# Fitting an antibody to a GNAT acetyltransferase domain

The surface covered by this antibody spanned several β-strands, their neighbouring loops and parts of the flanking helices, mixing hydrophobic side chains with polar and charged ones. It belonged to an acetyltransferase (GNAT) domain protein from Pseudomonadota. All structures and binding changes described here were computed, and none was measured.

Target sequence: MLRALIERARLQQVHVLVGGIDATNAGSVALHRKLGFLHAGTITQAGFKFGRWLDLAFYQLTLDTPLRPVDG

Starting antibody Fv: VH: QVQLVQSGAEVKKPGSSVKVSCKASGGSFLVYTIGWVRQAPGQGLEWVGSVFPPLGIKNYARKFQGRVTITADKSSNIAYMELTSLRFEDTAVYYCARANLVSLGDDEWAPGFAGDVWGQGTTVTVSS VL: QSALTQPPSASGSPGQSVTISCTGTYNDVVDFDFVSWYQQHAGKVPKLMIFEVSKRPSGVPDRFSGSKSGNTASLTVSGLQAEDEADYYCSSSDIVTQRAVFGGGTKLTVL

Backbone model:
């Protein structure tokens, strides 16, 4: 999933890719860090799963695309 | 119950600017994308842009790049859309809408736009 | 990203089913584009009927269903009723670019 998102972002000439994950999921946090994502912020009780509210940790990846950026 | 209440109708001259407000009552913007969608008379819906207030992330339709600014004030739960250099074809009803995060599966979410709560609309008329 | 293409009109008799198509351009990213459908009665604000391709918000009857195959999303309205007569818009939200686009709309007539 995550590597496919990164590949798509480069192909679509996106500069920043953003995703939110369960802040308590150490495996997901470690994977994002391994792929070069940086923590952008945590939003309390932003997700709902397993019958409870989850804090979402948002991560961003800055890409080297577009190769010729334009204003706007 | 969450409601989005928009500012009142505006009549503007070509070349001027308009700023429309959208206030959430009965809830907050803390976890939602706020989008702006317009509808010209007799025409379809057109996405203008959005803001994700928790991170300040903004995105605009290419057609409006350079003429639109979308902002949000988290403390007051008011979002704004400002459109400059108004033209006759900017005459439309401008809606704000709220969208939940999109679920990607595997305990992952992303900002996206599926407007589940809509404001009442703000009519902007551009006439000489 | 280009506009989504919908037929300008569709019709059906009460009790029948109608399917409205929404076709994207080459640049649609199937795994990361999320389709929504909106119903709009004349003079009213749009109402979300389907999100994330096939999910229904609370309060939307299950006779409204959505699907996607390749570049084409579909809204199916079964058991047509007179109140289903409205304009229907598809929308695509791209989670990678965080942009959205609407189709041109389909006027559904119940005969």
């Amino acid at each position: 999933m995550l590597r496919a998102l990164i590949e798509r972002a480069r192909l679509q000439q996106v500069h920043v890719l953003v995703g939110g994950i369960d802040a308590t999921n150490a495996g997901s946090v470690a994977l994002h860090r391994k792929l070069g994502f940086l923590h952008a912020g945590t939003i309390t009780q932003a997700g709902f799963k397993f019958g409870r509210w989850l804090d979402l940790a948002f991560y961003q990846l800055t890409l080297d695309t577009p190769l010729r950026p334009v204003d706007g | 119950q969450v409601q989005l209440v928009q500012s009142g109708a505006e009549v503007k001259k070509p070349g001027s600017s308009v700023k429309v407000s959208c206030k959430a009552s009965g809830g907050s913007f803390l976890v939602y994308t706020i989008g702006w969608v317009r509808q010209a008379p007799g025409q379809g819906l057109e996405w203008v842009g959005s803001v994700f207030p928790p991170l300040g992330i903004k995105n605009y339709a290419r057609k409006f790049q350079g003429r639109v600014t979308i902002t949000a004030d988290k403390s007051s739960n008011i979002a704004y859309m400002e459109l400059t250099s108004l033209r006759f074809e900017d005459t439309a009803v401008y809606y704000c809408a709220r969208a939940n995060l999109v679920s990607l599966g595997d305990d992952e979410w992303a900002p996206g736009f599926a407007g589940d709560v809509w404001g009442q609309g703000t009519t902007v008329t551009v006439s000489s | 990203q280009s506009a989504l293409t919908q037929p300008p009109s569709a019709s059906g008799s009460p009790g029948q089913s109608v399917t409205i198509s929404c076709t994207g351009t080459y640049n649609d990213v199937v795994d990361f584009d999320f389709v929504s459908w909106y119903q709009q009665h004349a003079g009213k604000v749009p109402k979300l009927m389907i999100f994330e391709v096939s999910k229904r918000p609370s309060g939307v009857p299950d006779r409204f269903s959505g699907s996607k195959s390749g570049n084409t999303a579909s809204l199916t309205v079964s058991g047509l009723q007179a109140e289903d007569e409205a304009d229907y818009y598809c929308s695509s939200s791209d989670i990678v670019t965080q942009r959205a686009v609407f189709g041109g709309g389909t006027k559904l007539t119940v005969l």

Each step mutated the best design so far, called the parent. Antibody residues are labelled VH or VL, and residues without a chain label belong to the target. Numbering runs sequentially along each chain and follows no antibody scheme.

## Step 1: VL D28E

VL D28E lengthened an acidic side chain in CDR-L1. The starting design had no reliable docking position, so VL Asp28 had no assignable contacts. Predicted affinity hardly moved, and the parent stayed. The mutant could not be placed reliably either.

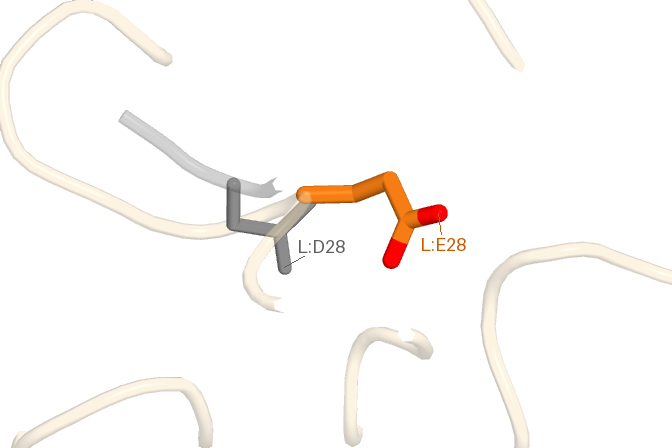
VL D28E, with the old side chain gray and the new one orange; target residues, blue in close-ups, were too distant to draw here. Throughout, dashed lines are the polar contacts of just the one model drawn; some don't hold up in repeat predictions, and the text doesn't count them.

## Step 2: VH L30R and W109F

VH L30R put a positive charge in CDR-H1, while VH W109F shrank an aromatic side chain in CDR-H3. Neither old residue had known partners in the undocked parent. The pair was expected to enhance affinity and was carried forward.

A defined complex now emerged. VH Arg30 hydrogen-bonded to the backbone of Thr44. VH Phe109 paired its backbone with that of Gly20, on a strand, and nestled against Gly47, Lys49, Leu54 and Leu56. The smaller ring may have fitted this site better, although the two mutations' effects could not be separated.

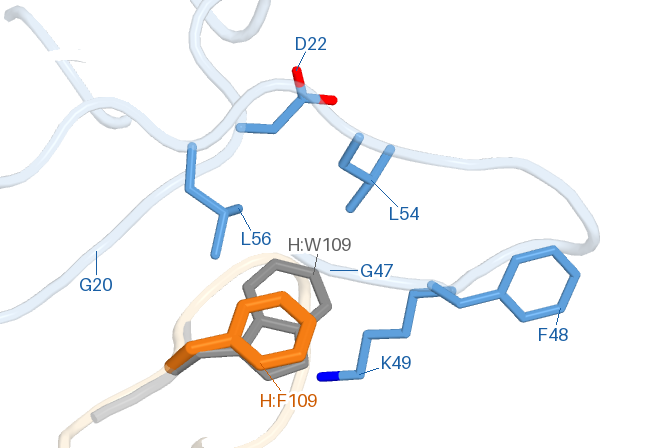
VH W109F among target Gly20, Gly47, Lys49, Leu54 and Leu56.

## Step 3: VH G105D, D106Y and D107Q

VH G105D, D106Y and D107Q rewrote the middle of CDR-H3. The backbones of VH Gly105 and VH Asp106 had hydrogen-bonded to Lys49, while VH Asp107 had bonded to Asn25, Ser28 and the Asp22 backbone.

The combination was expected to reduce affinity and was dropped. The antibody no longer settled into a dependable position. Disruption of this polar network was a plausible cause, but no single mutation could be blamed.

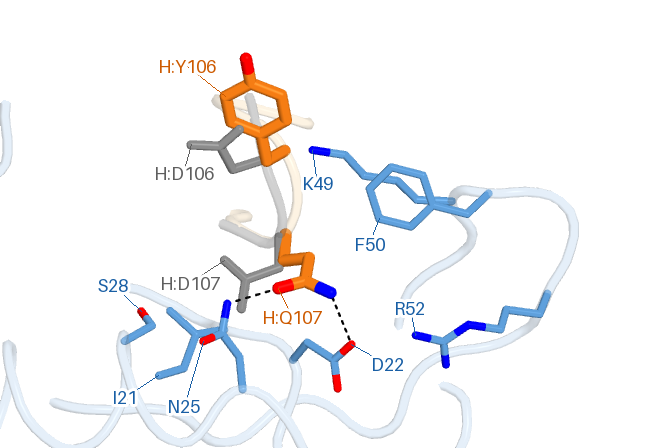
VH D106Y and D107Q near target Asp22, Asn25, Ser28 and Lys49.

## Step 4: VH I57Y

In CDR-H2, VH I57Y replaced an isoleucine that rested on Val18. Predicted affinity rose, making this the new parent.

VH Tyr57 kept the Val18 contact and added a hydrogen bond to Gln60, though VH Leu55 lost touch with Val18. Tyrosine probably suited these strands because its ring could cover a hydrophobic residue while its hydroxyl reached a polar neighbour.

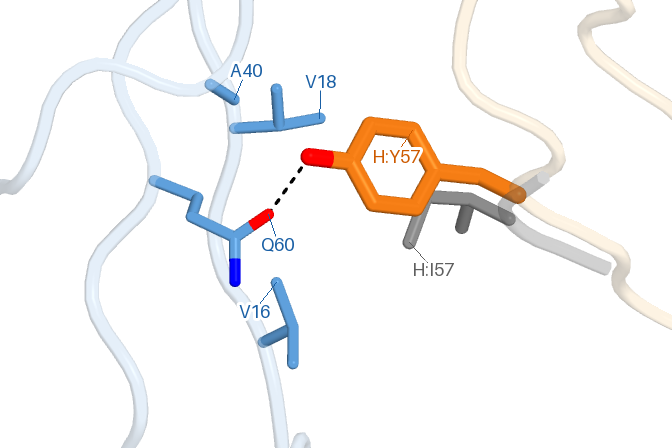
VH I57Y beside target Val16, Val18, Ala40 and Gln60.

## Step 5: VH G105D

VH G105D returned on its own, replacing a glycine that now only grazed Lys49. The mutation was expected to enhance affinity, and it was kept.

VH Asp105 lay against Met1, and the VH Glu108 backbone gained a hydrogen bond to Lys49. VH Asp107 lost its backbone pairing with Asp22 but also escaped a close approach to that residue's negative charge. The loop may thus have found a more comfortable arrangement. A mutation from a rejected group can be worth testing alone.

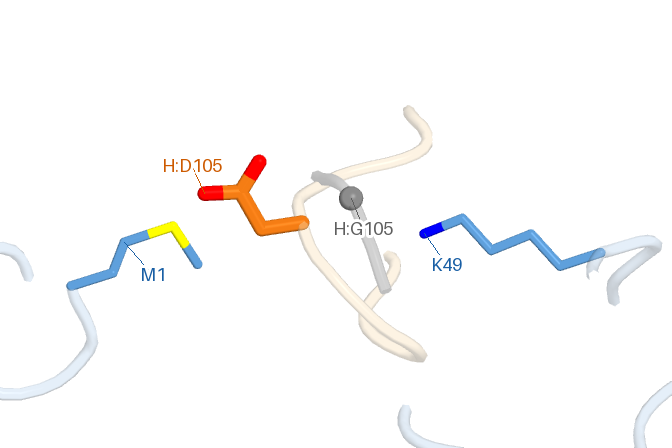
VH G105D with target Met1 and Lys49.

## Step 6: VL V30T

VL V30T introduced a hydroxyl into CDR-L1, where the valine had no lasting target contact. Affinity was expected to stay about the same, so the parent was retained. VL Thr30 merely brushed Arg8, probably too lightly to matter.

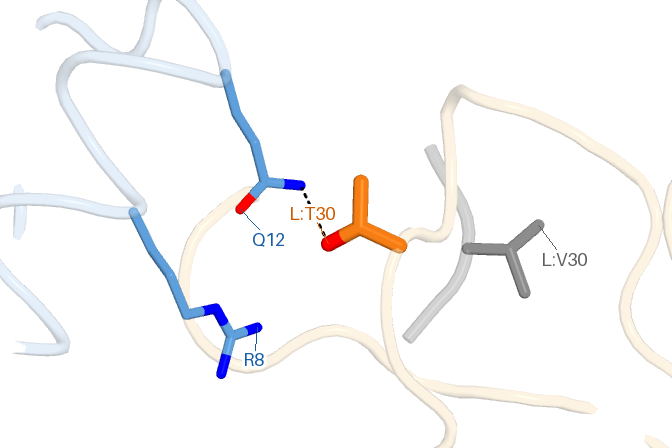
VL V30T near target Arg8 and Gln12, with the old binder overlaid on the new pose.

## Step 7: VH L55P

VH L55P replaced a CDR-H2 leucine that sat against Ala40 and Phe58. A reduction in affinity was predicted, and the leucine stayed.

VH Pro55 only skimmed Gln60, and a new contact between VH Tyr57 and Val16 apparently did not compensate. Proline has less reach than leucine and constrains the backbone, either of which could have cost hydrophobic packing.

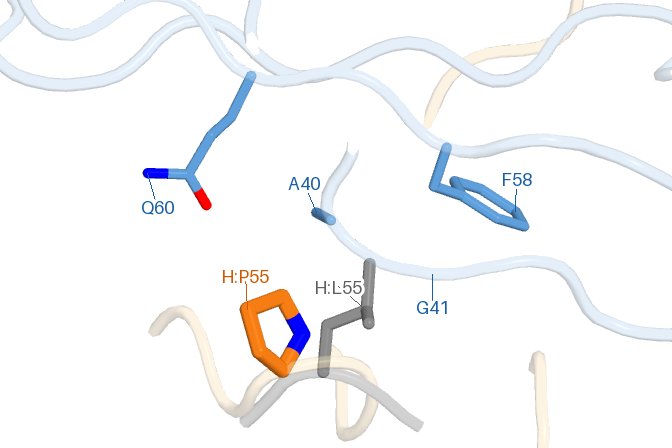
VH L55P near target Ala40, Gly41, Phe58 and Gln60.

## Step 8: VH P54V, S103Y and E108S

This step combined VH P54V in CDR-H2 with VH S103Y and E108S in CDR-H3. VH Pro54 had touched Ile43, and VH Ser103 had hydrogen-bonded to Lys49. VH Glu108 had lain on Ile21, bonding to His32 and, through its backbone, to Lys49.

Together they were expected to reduce affinity sharply and were discarded. No trustworthy complex remained to inspect. A bulky tyrosine might have crowded Lys49, but either of the other mutations could also have been responsible.

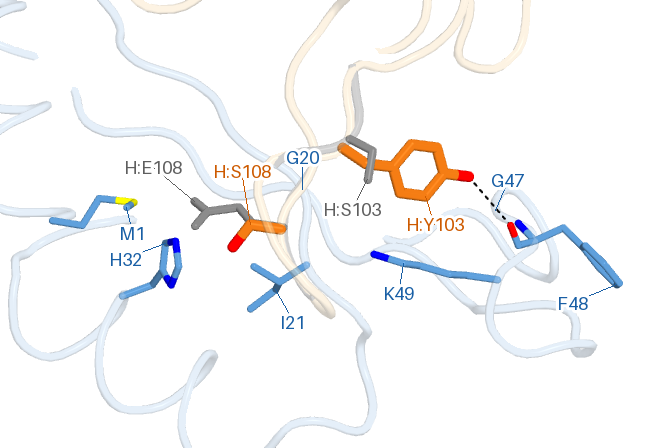
VH S103Y and E108S near target Ile21, His32 and Lys49.

## Step 9: VH D105T

VH D105T exchanged the aspartate resting on Met1 for a neutral, branched residue. Predicted affinity fell steeply, leaving the parent in place.

VH Thr105 still contacted Met1, so that contact alone could not explain aspartate's advantage. VH Asp107 regained its backbone pairing with Asp22 but lost its side-chain hydrogen bond and packing there. New contacts joined VH Asp106 to Phe50 and VL Phe32 to Ala4. Since aspartate outperformed both glycine and threonine, its charge or its influence on loop shape may have mattered.

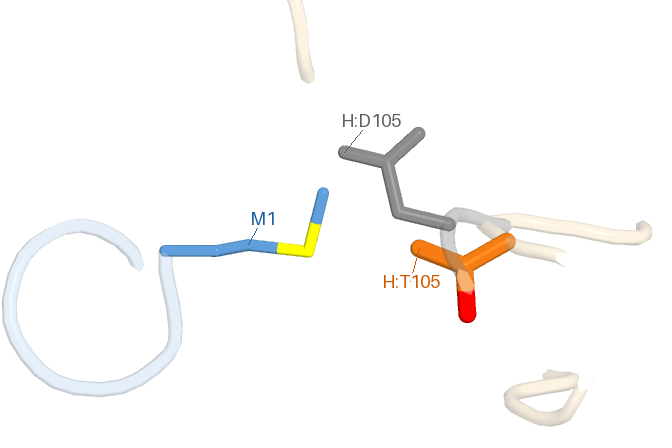
VH D105T beside target Met1.

## Step 10: VH P111I, VL V30T and VL R99K

VH P111I changed a CDR-H3 proline that lay on Val18, while VL V30T and R99K changed residues with no persistent target contacts. Affinity was expected to improve, and all three entered the parent.

VH Ile111 met Phe58, and VH Phe52 gained contact with Ile43, while VH Leu55 left Ala40 and VH Glu108 left Ile21. VL Thr30 again grazed Arg8, and VL Lys99 found no steady partner. Better hydrophobic packing was a plausible reason, especially as VL V30T alone had been neutral, but VH P111I was never tested separately.

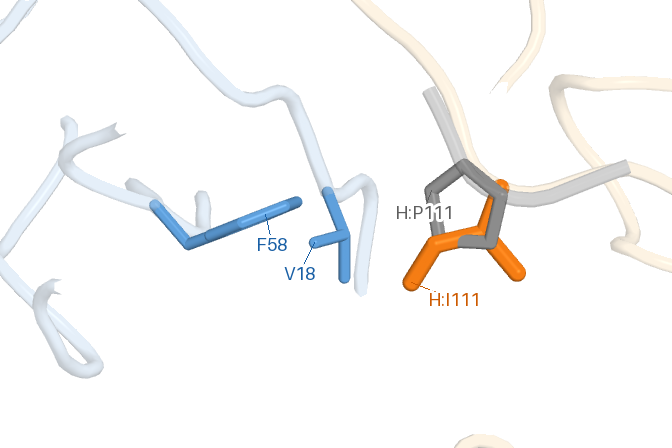
VH P111I with target Val18 and Phe58.

## Step 11: VH Y32H, VL F32I and VL F34Y

VH Y32H, VL F32I and VL F34Y altered aromatic residues in CDR-H1 and CDR-L1, none of which consistently touched the target. The set left predicted affinity essentially unchanged and was not adopted. The replacements made no stable contacts either, which probably explained the indifference.

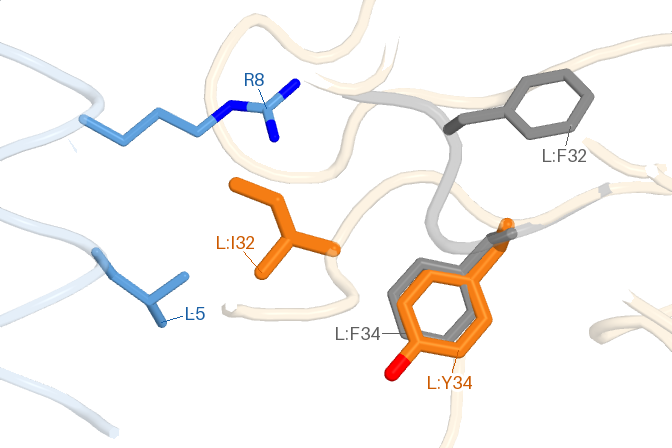
VL F32I and F34Y near target Leu5 and Arg8, with the old binder overlaid on the new pose.

## Step 12: VH E108V and F109H

VH E108V and F109H changed adjacent CDR-H3 residues. The VH Glu108 backbone had bonded to Lys49, while VH Phe109 had paired with Gly20 and pressed against Gly47, Lys49 and Leu56. A large loss of affinity was expected, and neither mutation was kept.

VH Val108 touched Ile21 but lacked the Lys49 bond, and VH His109 retained only Gly20 and Leu56. VH Ser103 and VH Leu104 also released Lys49, and VH Asp107 lost its bond to the Asp22 backbone. The disturbance seemed to spread along the loop, with each mutation's share unresolved.

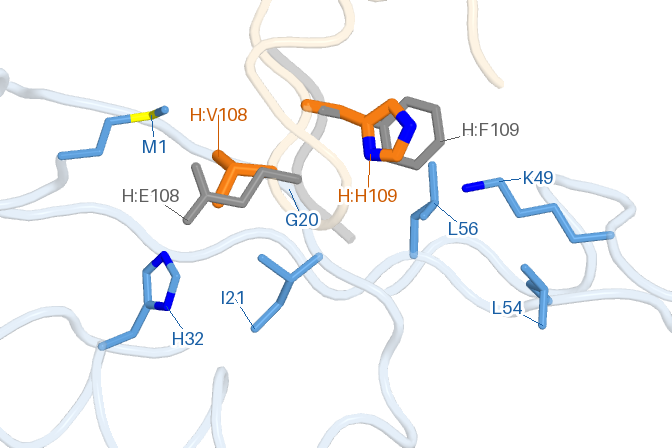
VH E108V and F109H among target Gly20, Ile21, Lys49 and Leu56.

## Step 13: VL F32I

VL F32I was next tried alone, replacing a phenylalanine with no steady hold on the target. No appreciable change in affinity was predicted, and the parent stood.

VL Ile32 now leaned on Leu5 and Arg8, but the salt bridge between VL Asp94 and Arg8 disappeared. The gain and loss may have cancelled.

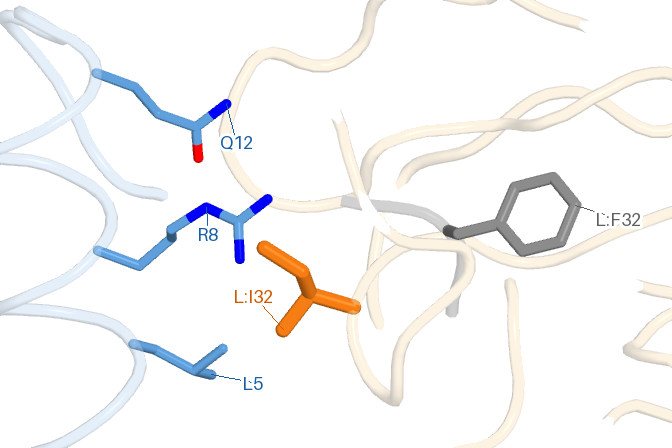
VL F32I near target Leu5, Arg8 and Gln12, with the old binder overlaid on the new pose.

## Step 14: VH F109N

VH F109N put a small amide in place of the ring lying against Gly47, Lys49 and Leu56. It was expected to reduce affinity greatly and was rejected.

VH Asn109 kept the Gly20 backbone pairing and the Leu56 contact, and even added a hydrogen bond to Gly20. However, it no longer reached Gly47 or Lys49, and VH Ser103, VH Leu104 and VH Asp106 all lost their bonds to Lys49. A new salt bridge from VH Asp107 to Lys49 did not compensate, nor did hydrogen bonds from VH Glu108 to His32 and VL Thr30 to Arg8. Together with step 12, this suggested that the nonpolar ring positioned Lys49 for the rest of the loop.

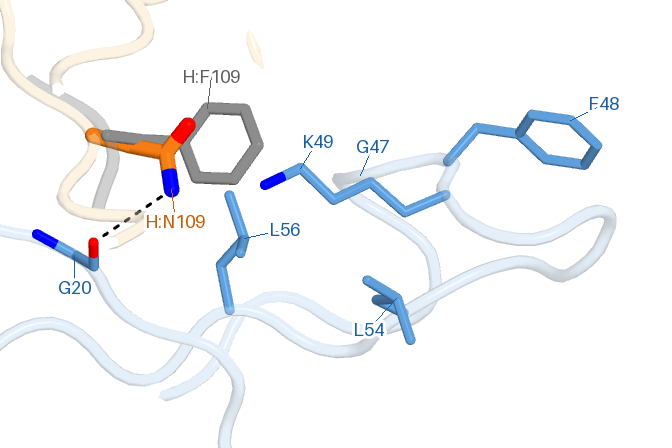
VH F109N among target Gly20, Gly47, Lys49 and Leu56.

## Step 15: VH Y57T and VL V96W

VH Y57T shortened the residue spanning Val18 and Gln60, while VL V96W enlarged a CDR-L3 valine tucked among Arg8, Ala9, Val14 and Leu17. Expected affinity dropped markedly, so both were abandoned.

The antibody could no longer be docked with confidence. Threonine may have been too short, tryptophan too large, or both.

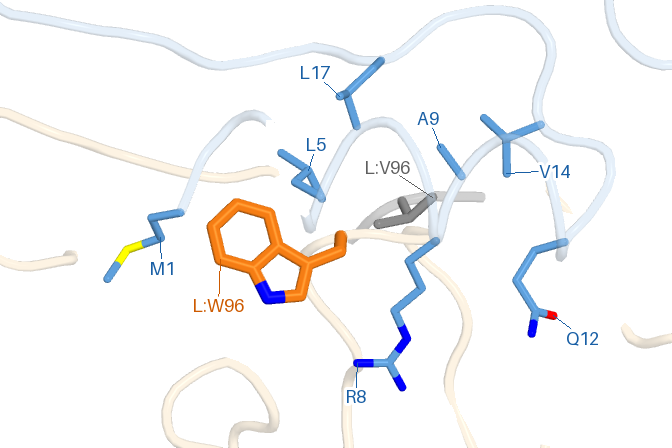
VL V96W near target Arg8, Ala9, Val14 and Leu17.

## What this target wants from a binder

The best design came from step 10 and carried VH L30R, I57Y, G105D, W109F and P111I, plus VL V30T and R99K. It had a confidently modelled interface and far better predicted affinity than the start.

Final sequence: VH: QVQLVQSGAEVKKPGSSVKVSCKASGGSFRVYTIGWVRQAPGQGLEWVGSVFPPLGYKNYARKFQGRVTITADKSSNIAYMELTSLRFEDTAVYYCARANLVSLDDDEFAIGFAGDVWGQGTTVTVSS VL: QSALTQPPSASGSPGQSVTISCTGTYNDVTDFDFVSWYQQHAGKVPKLMIFEVSKRPSGVPDRFSGSKSGNTASLTVSGLQAEDEADYYCSSSDIVTQKAVFGGGTKLTVL

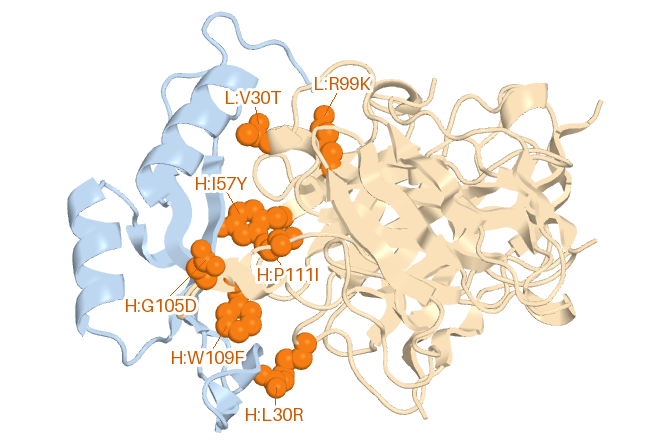
The final complex, with the target pale blue, the binder pale orange and side chains that differ from the start as orange spheres.

The predictions favored a CDR-H3 built around VH Phe109, with its backbone paired to Gly20 and its ring against Gly47, Lys49 and Leu56. They also preferred aspartate at VH 105. In that arrangement, VH Ser103 and the loop backbone held Lys49, while VH Asp107 engaged Asp22, Asn25 and Ser28.

Across the strands, the favored design combined hydrophobic cover with polar reach. VH Leu55 and VH Ile111 lay on Phe58, VH Tyr57 bridged Val18 and Gln60, and VH Arg30 bonded to the adjoining loop's backbone. At the helix, compact VL Val96 supplied packing while VL Asp31, VL Asp33 and VL Asp94 formed salt bridges with Arg8, though none of these VL residues was tested alone.

The predictions argued against polar replacements at VH 109, threonine at VH 105 and proline at VH 55. Bulky residues at VH 103, VH 106 and VL 96 were also suspect, but only on the evidence of combined mutations. Changes along the CDR-L1 fringe offered little, and extra hydrogen bonds did not make up for losing the packing around Lys49.